# Substitutions in a minibinder against a Mucorales release factor domain protein

The target is a protein from the Mucorales fungi that contains a prokaryotic-type class I peptide chain release factor domain. The sequence shown may be just one domain of it.

Target sequence: MLQSYKLLTRRYYSSKIWTFKEATAWQQSFNQSHIPKDNVSISFSRSSGPGGQNVNKVSTKVDMRLALNKAHSWLPEYAIENLKKSTQLRKSKDNEIIITSDKTRSQAKNIQDCYEKLTSIIKESVTVAKEPDQATLLRIEQL

The binding site consists mostly of helices and neighboring loops. The binder is a 63-residue miniprotein that meets it with two helices.

Starting design: SDEIIEELDKILIKLMFMMFELRRLAEENPENAYEIEPIIEKVEEIYKKAIKELDRLEEEENQ

This is the structural model for those sequences.
């Protein structure tokens, strides 16, 4: 696991798209602790919306940001480009992915929710489609 | 009280990042992972118990 992870992060000079096997193996081993702390910023604010009373001014809404300009040490270039080009992801002017959570009254639970969302987004960004096998390719050519 | 819930919540955040650091340490030192993994398990146990206590305290505040 560690050797696989370090080897992949050392691909900085390569524009190679990972193979299906490489991407799948990386996805299976990836978790929140692999995201460098200095790539992530976390801030808190009051939850917005109806019934959001804050008697003690507790700020439970989490705003988590991932800096894509620092991600080259642990993500392949093609995954970073997928994240930059995505129209479904909320991003700042500085190419930060923005994830928020106000699901609960707990900052800790909302941080965990943000990390779960971020992990899914990162895994999706490295996804590579499985290539058709040789028998399938021959069949397609005969149609 | 809200003060205790808020302080427990801050402690939970610290425990979460401690678990992240311990996992990194085990991955960076595979020859010592055998010694580090039991520590991670203990911290995870404490974290889970603290989450349950936070849930209990929040339920009492709503009653």
């Amino acid at each position: 696991m560690l050797q696989s992870y370090k080897l992949l992060t050392r691909r900085y000079y390569s524009s190679k798209i990972w193979t299906f096997k490489e991407a799948t193996a990386w996805q299976q081993s990836f978790n929140q602790s692999h995201i460098p702390k200095d790539n992530v910023s976390i801030s808190f604010s009051r939850s917005s919306g109806p019934g959001g009373q804050n008697v003690n001014k507790v700020s439970t809404k989490v705003d988590m940001r991932l800096a894509l300009n620092k991600a080259h040490s642990w993500l392949p270039e093609y995954a970073i480009e997928n994240l930059k080009k995505s129209t479904q992801l909320r991003k700042s002017k500085d190419n930060e992915i923005i994830i928020t959570s106000d699901k609960t009254r707990s900052q800790a639970k909302n941080i965990q929710d943000c990390y779960e969302k971020l992990t899914s987004i990162i895994k999706e960004s490295v996804t590579v489609a499985k290539e058709p096998d040789q028998a399938t390719l021959l069949r397609i050519e005969q149609l | 009280s809200d003060e205790i819930i808020e302080e427990l919540d801050k402690i939970l955040i610290k425990l979460m990042f401690m678990m992240f650091e311990l996992r990194r340490l085990a991955e960076e030192n595979p020859e010592n992972a055998y010694e580090i993994e039991p520590i991670i398990e203990k911290v995870e146990e404490i974290y889970k118990k603290a989450i349950k206590e936070l849930d209990r305290l929040e339920e009492e505040e709503n009653q």

On binder helix 1, D9 hydrogen-bonds to target S106 and the backbone of Q107 and A108. Binder L12, I13 and M16 cover the patch around target A108 and I111, binder F17 and F20 meet target Y115, and binder R24 and E27 reach target S33 and H34. Helix 2 faces target K109 and R105.

All structures and binding effects here are computed by modelling the complex and assessing its interface, and none is measured. Each trial alters the working design, meaning the best design so far, and is compared with it.

## Trial 1: D2E + I40V

With D2E + I40V, predicted affinity is essentially unchanged. On helix 1, D2 only grazes target N56, whereas the longer E2 rests against it and forms a salt bridge with target R105. Binder position 40, on helix 2, has no lasting target contact as either residue, and binder L12 loses contact with target A108. The new bridge brings no net gain, and the starting sequence remains the working design.

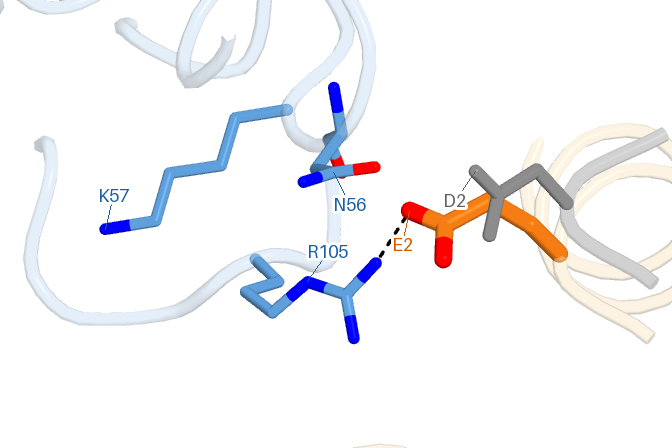
D2E near target N56, K57 and R105, with the old side chain in gray, the new one in orange and target residues in blue. Throughout, dashed lines are the polar contacts of just the one model drawn; the description keeps to bonds found in a majority of the models.

## Trial 2: M16I + N62D

M16I + N62D increases predicted affinity. On helix 1, the shorter, branched I16 keeps methionine's contacts with target A108 and Q112 but not I111, and binder L12 leaves target A108. At the end of helix 2, D62 turns asparagine's hydrogen bond with target R105 into a salt bridge. Charge pairing, a less flexible side chain at position 16, or both could account for the gain. Both substitutions enter the working design.

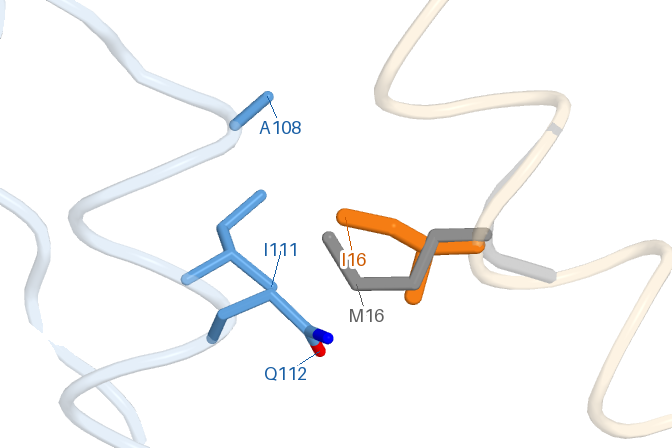
M16I beside target A108, I111 and Q112.

## Trial 3: I51Y

After I51Y on helix 2, predicted affinity decreases. Tyrosine lies against target K109 as isoleucine does, while binder L12 regains target A108 and binder E58 forms a salt bridge with target K109. These contacts do not explain the loss. I51 stays.

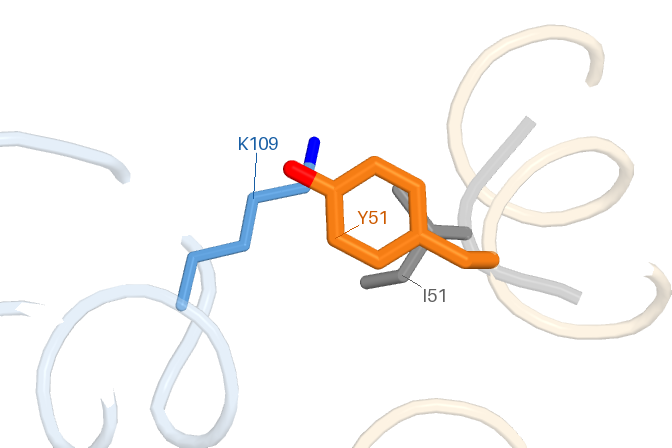
I51Y next to target K109.

## Trial 4: D9S

D9S decreases predicted affinity sharply. From helix 1, aspartate nestles against target S106 and Q107, hydrogen-bonding to S106 and the backbone of Q107 and A108. Serine manages only a hydrogen bond to target Q107. A carboxylate suits the exposed backbone NH groups where a target helix begins, and a short, neutral hydroxyl probably cannot replace it. D9 is retained.

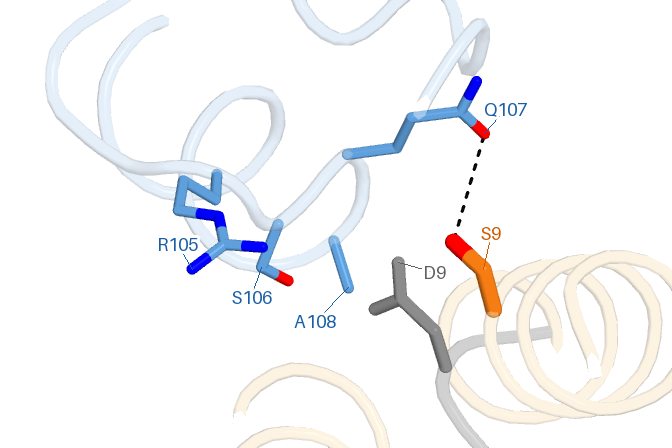
D9S with target R105, S106, Q107 and A108.

## Trial 5: I16Y + D55Y

I16Y + D55Y brings a large decrease in predicted affinity. In the working design, I16 on helix 1 touches target A108 and Q112, and D55 on helix 2 forms a salt bridge with target K109. The variant cannot be placed reliably, so its contacts are unknown. Crowding by the rings and loss of the charge pair are both plausible causes. Neither substitution is kept.

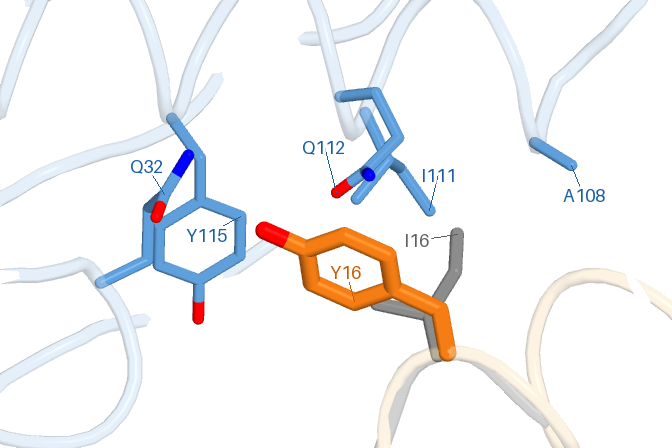
I16Y, with the variant laid onto the earlier design's pose, among target Q32, A108, I111, Q112 and Y115.

## Trial 6: E6Q + D55K

For E6Q + D55K, predicted affinity decreases. On helix 1, Q6 settles against target V58, where E6 has no persistent contact, and binder Y47 gains packing and a hydrogen bond with target Q112. K55, however, gives up aspartate's salt bridge to target K109 and finds no other partner. Placing like charges together is the likelier cause, although the trial does not isolate it. The pair is dropped.

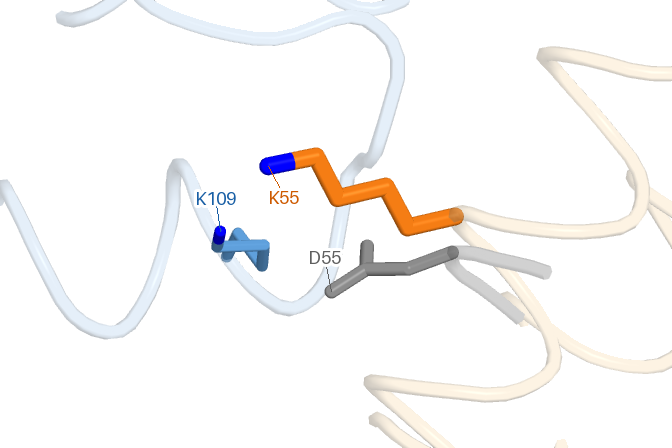
D55K and target K109.

## Trial 7: I13N + F17E

With I13N + F17E, both on helix 1, predicted affinity decreases greatly. Beforehand, I13 sits against target Q107, A108 and I111, and F17 against target Y115. Afterwards, no dependable binding arrangement emerges. An amide and a carboxylate are costly to bury and probably suit this largely nonpolar surface poorly, though their shares of the loss are unknown. The working design stands.

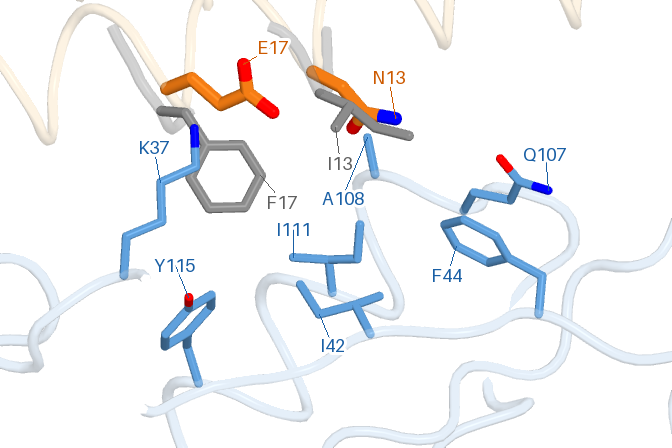
I13N + F17E, with the variant laid onto the earlier design's pose, facing target residues including I42, Q107, A108, I111 and Y115.

## Trial 8: E6Y + R23S

The helix 1 pair E6Y + R23S decreases predicted affinity. Y6 leans on target V58, which E6 does not steadily reach, while S23 keeps only a trace of arginine's contact with target S33. The shorter side chain at position 23 may cost more than the ring adds, or the ring may itself be unfavorable. Neither is carried forward.

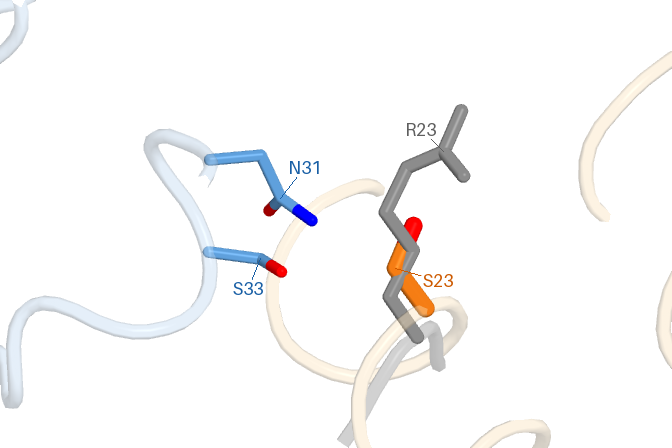
R23S near target N31 and S33.

## Trial 9: E6K + I16P

Following E6K + I16P on helix 1, predicted affinity decreases steeply. E6 has no stable contact to lose, whereas I16 meets target A108 and Q112. The variant's placement is too uncertain to assign contacts. Proline lacks the backbone NH that a helix needs and may distort this one mid-interface, though the charge reversal could also contribute. Both are discarded.

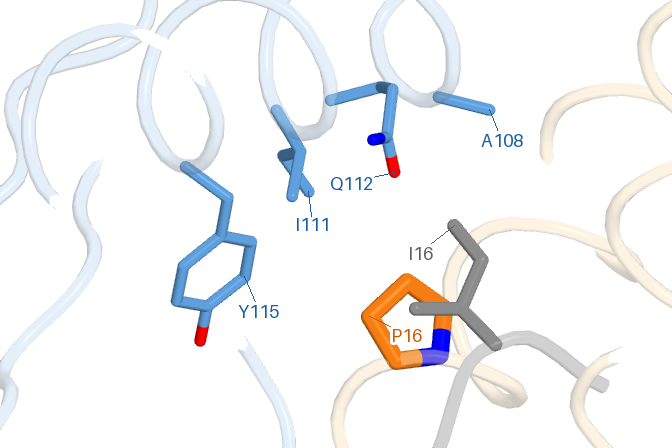
I16P with target A108, I111, Q112 and Y115.

## Trial 10: F17M

F17M on helix 1 produces a large decrease in predicted affinity. Phenylalanine rests on target Y115, but methionine merely brushes target I42. Binder R24 also loses its hydrogen bond to the backbone of target S33, although binder L12 regains target A108. Since methionine is also nonpolar, the ring's shape and size appear to matter here. F17 stays.

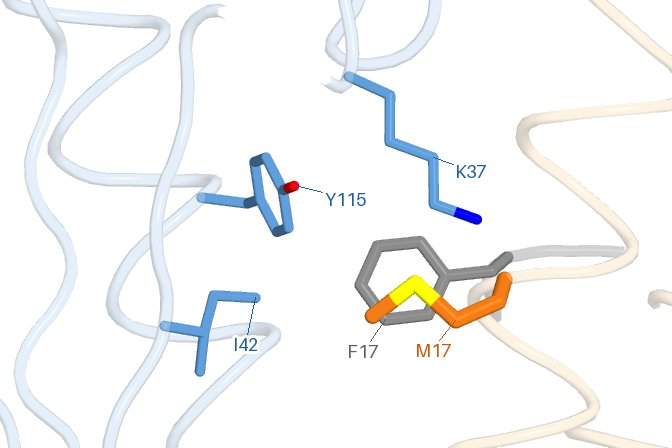
F17M among target K37, I42 and Y115.

## Trial 11: R23S + D55F

R23S + D55F decreases predicted affinity strongly. Binder position 23 trades target S33 for K37, and F55 lies against target K109 without aspartate's salt bridge. The binder shifts on the target: among other changes, its D9 loses packing with target Q107, its I13 moves from target I111 to F44, and its I16 from target A108 to I111. The disturbance seems to spread through the interface, but cannot be assigned to either substitution alone. Neither is kept.

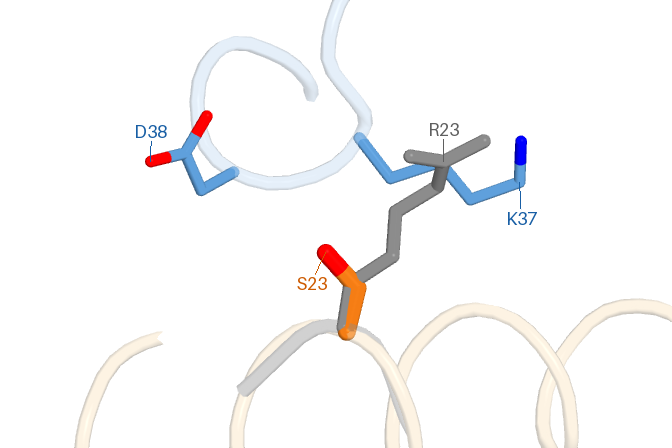
R23S, with the old binder laid onto the new pose, near target K37 and D38.

## Trial 12: D2E + R56K

D2E + R56K leaves predicted affinity about level. On helix 1, D2 has no regular partner and E2 only skims target V58. On helix 2, neither R56 nor K56 holds a target contact. Charge-preserving substitutions at the periphery seem to matter little, and the working design stays as it is.

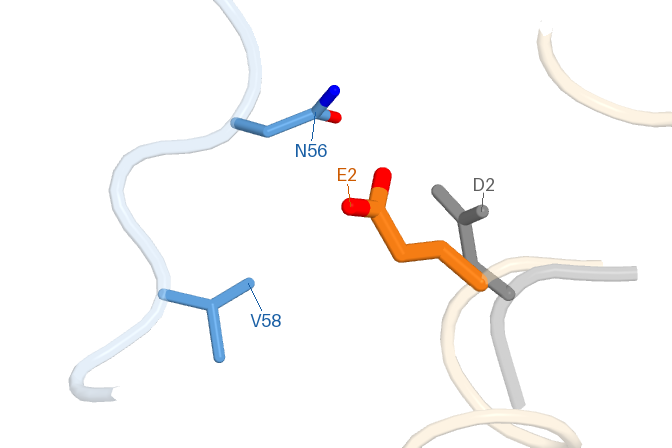
D2E near target N56 and V58.

## Trial 13: F20M

With F20M on helix 1, predicted affinity increases. Methionine touches target Q32, S33 and Y115, just as phenylalanine does. Binder R24 gains packing against target S33, while binder I16 loses target Q112. Since position 20 keeps its partners, the gain may reflect a flexible chain fitting among them better than a rigid ring. F20M joins the working design.

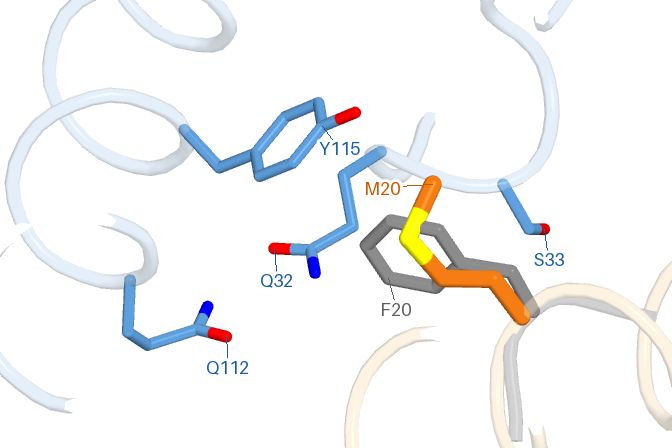
F20M among target Q32, S33, Q112 and Y115.

## Trial 14: I16S

I16S decreases predicted affinity. Isoleucine covers target A108, whereas the small, polar serine makes no sustained contact. Further along helix 1, binder F17 loses its packing with target Y115, and binder E27 with target H34. A nonpolar side chain here probably helps seat the whole helix, and I16 is retained.

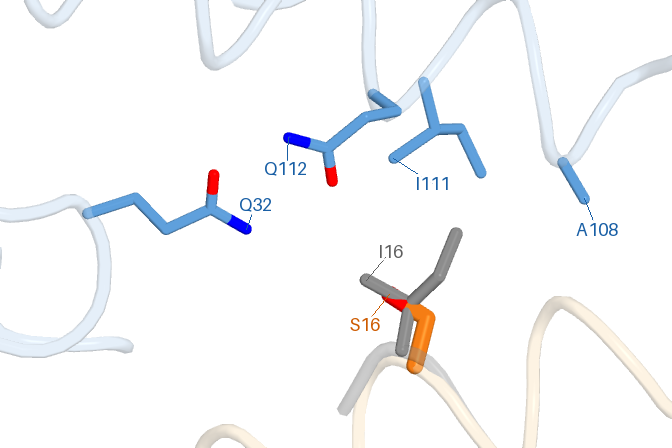
I16S with target Q32, A108, I111 and Q112.

## Trial 15: L12Y

On making L12Y in helix 1, predicted affinity decreases. Leucine and tyrosine both make only glancing contact with target A108, so the contacts offer no explanation. L12 stays.

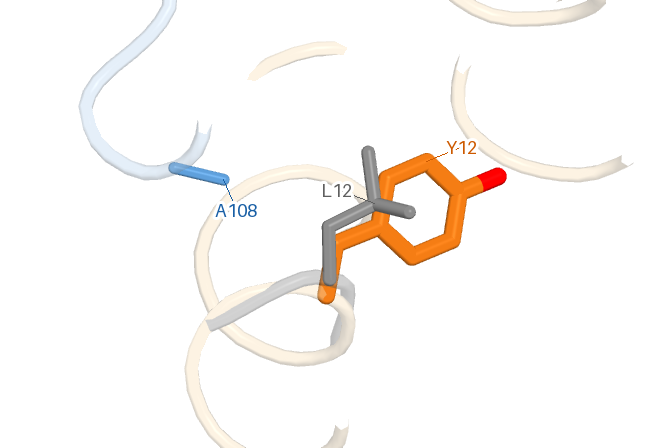
L12Y beside target A108.

## Trial 16: D55W

D55W on helix 2 causes a large decrease in predicted affinity. Tryptophan lies against target K109 but cannot pair with its charge as aspartate does. The binder repositions, and its I13 picks up target F44. Binder R24 loses packing with target S33 and its hydrogen bond to the backbone of target I35, and binder E58 loses packing with target R105. Bulk probably compounds the missing salt bridge, since the variant with lysine here suffers less than those with aromatic residues. D55 is kept.

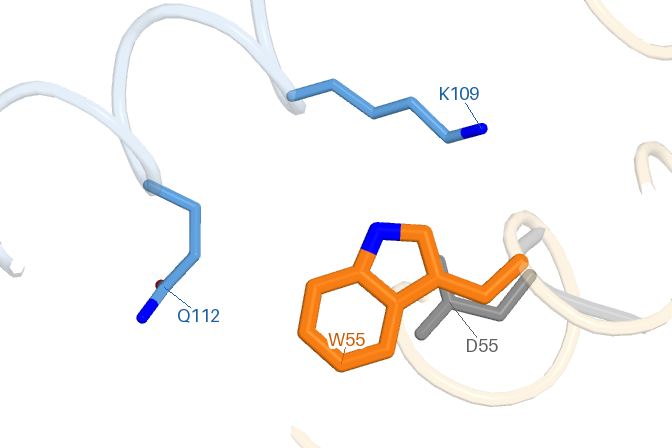
D55W, with the old binder laid onto the new pose, near target K109 and Q112.

## Trial 17: R24M

With R24M on helix 1, predicted affinity holds roughly steady. Arginine touches target S33 and hydrogen-bonds to the backbone of target S33 and I35. Methionine gives up those bonds but lies along target S33 and H34, which may compensate. The working design keeps R24.

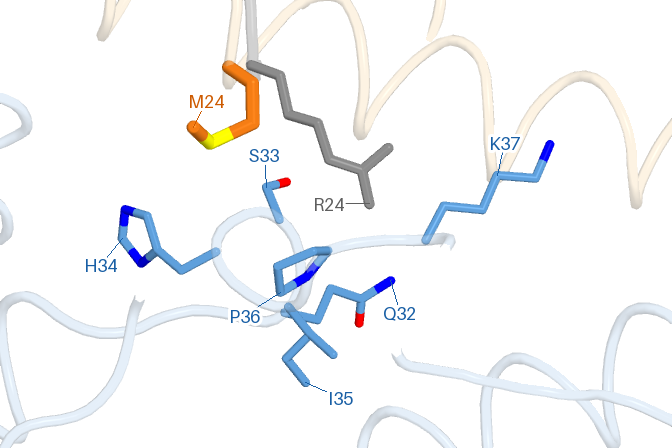
R24M alongside target Q32 through K37.

## The resulting design: M16I + F20M + N62D

The best design overall carries M16I + F20M + N62D. Its predicted affinity is far higher than that of the starting design, and its interface is modelled with confidence.

Final design: SDEIIEELDKILIKLIFMMMELRRLAEENPENAYEIEPIIEKVEEIYKKAIKELDRLEEEEDQ

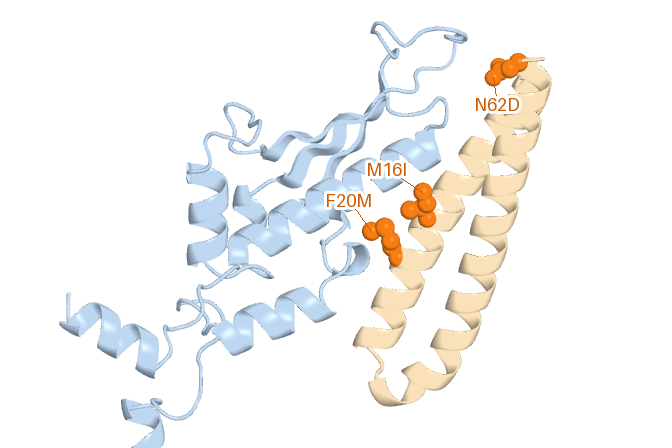
The final complex, with the target in pale blue, the binder in pale orange and the side chains changed by M16I + F20M + N62D as orange spheres.

## What this target wants from a binder

On binder helix 1, the predictions favor aspartate at position 9 against target S106 to A108, followed by a nonpolar face. That face has I13 at target A108 and I111, a medium-sized residue such as isoleucine at 16, phenylalanine at 17 and methionine at 20. Shape appears to matter around target Y115, where exchanging phenylalanine for methionine helps at binder position 20 but costs heavily at 17. Binder position 24 accepts arginine or methionine.

On helix 2, the predictions favor acidic side chains opposite the target's basic ones: D55 at target K109, and possibly D62 alongside E58 at target R105, although the benefit of N62D is never separated from that of M16I.

The predictions disfavor serine at binder position 9 or 16, tyrosine at 12 or 51, and a bulky aromatic residue at 55. Paired substitutions also suggest, less firmly, avoiding polar residues at 13 and 17, proline or tyrosine at 16, serine at 23 and lysine at 55.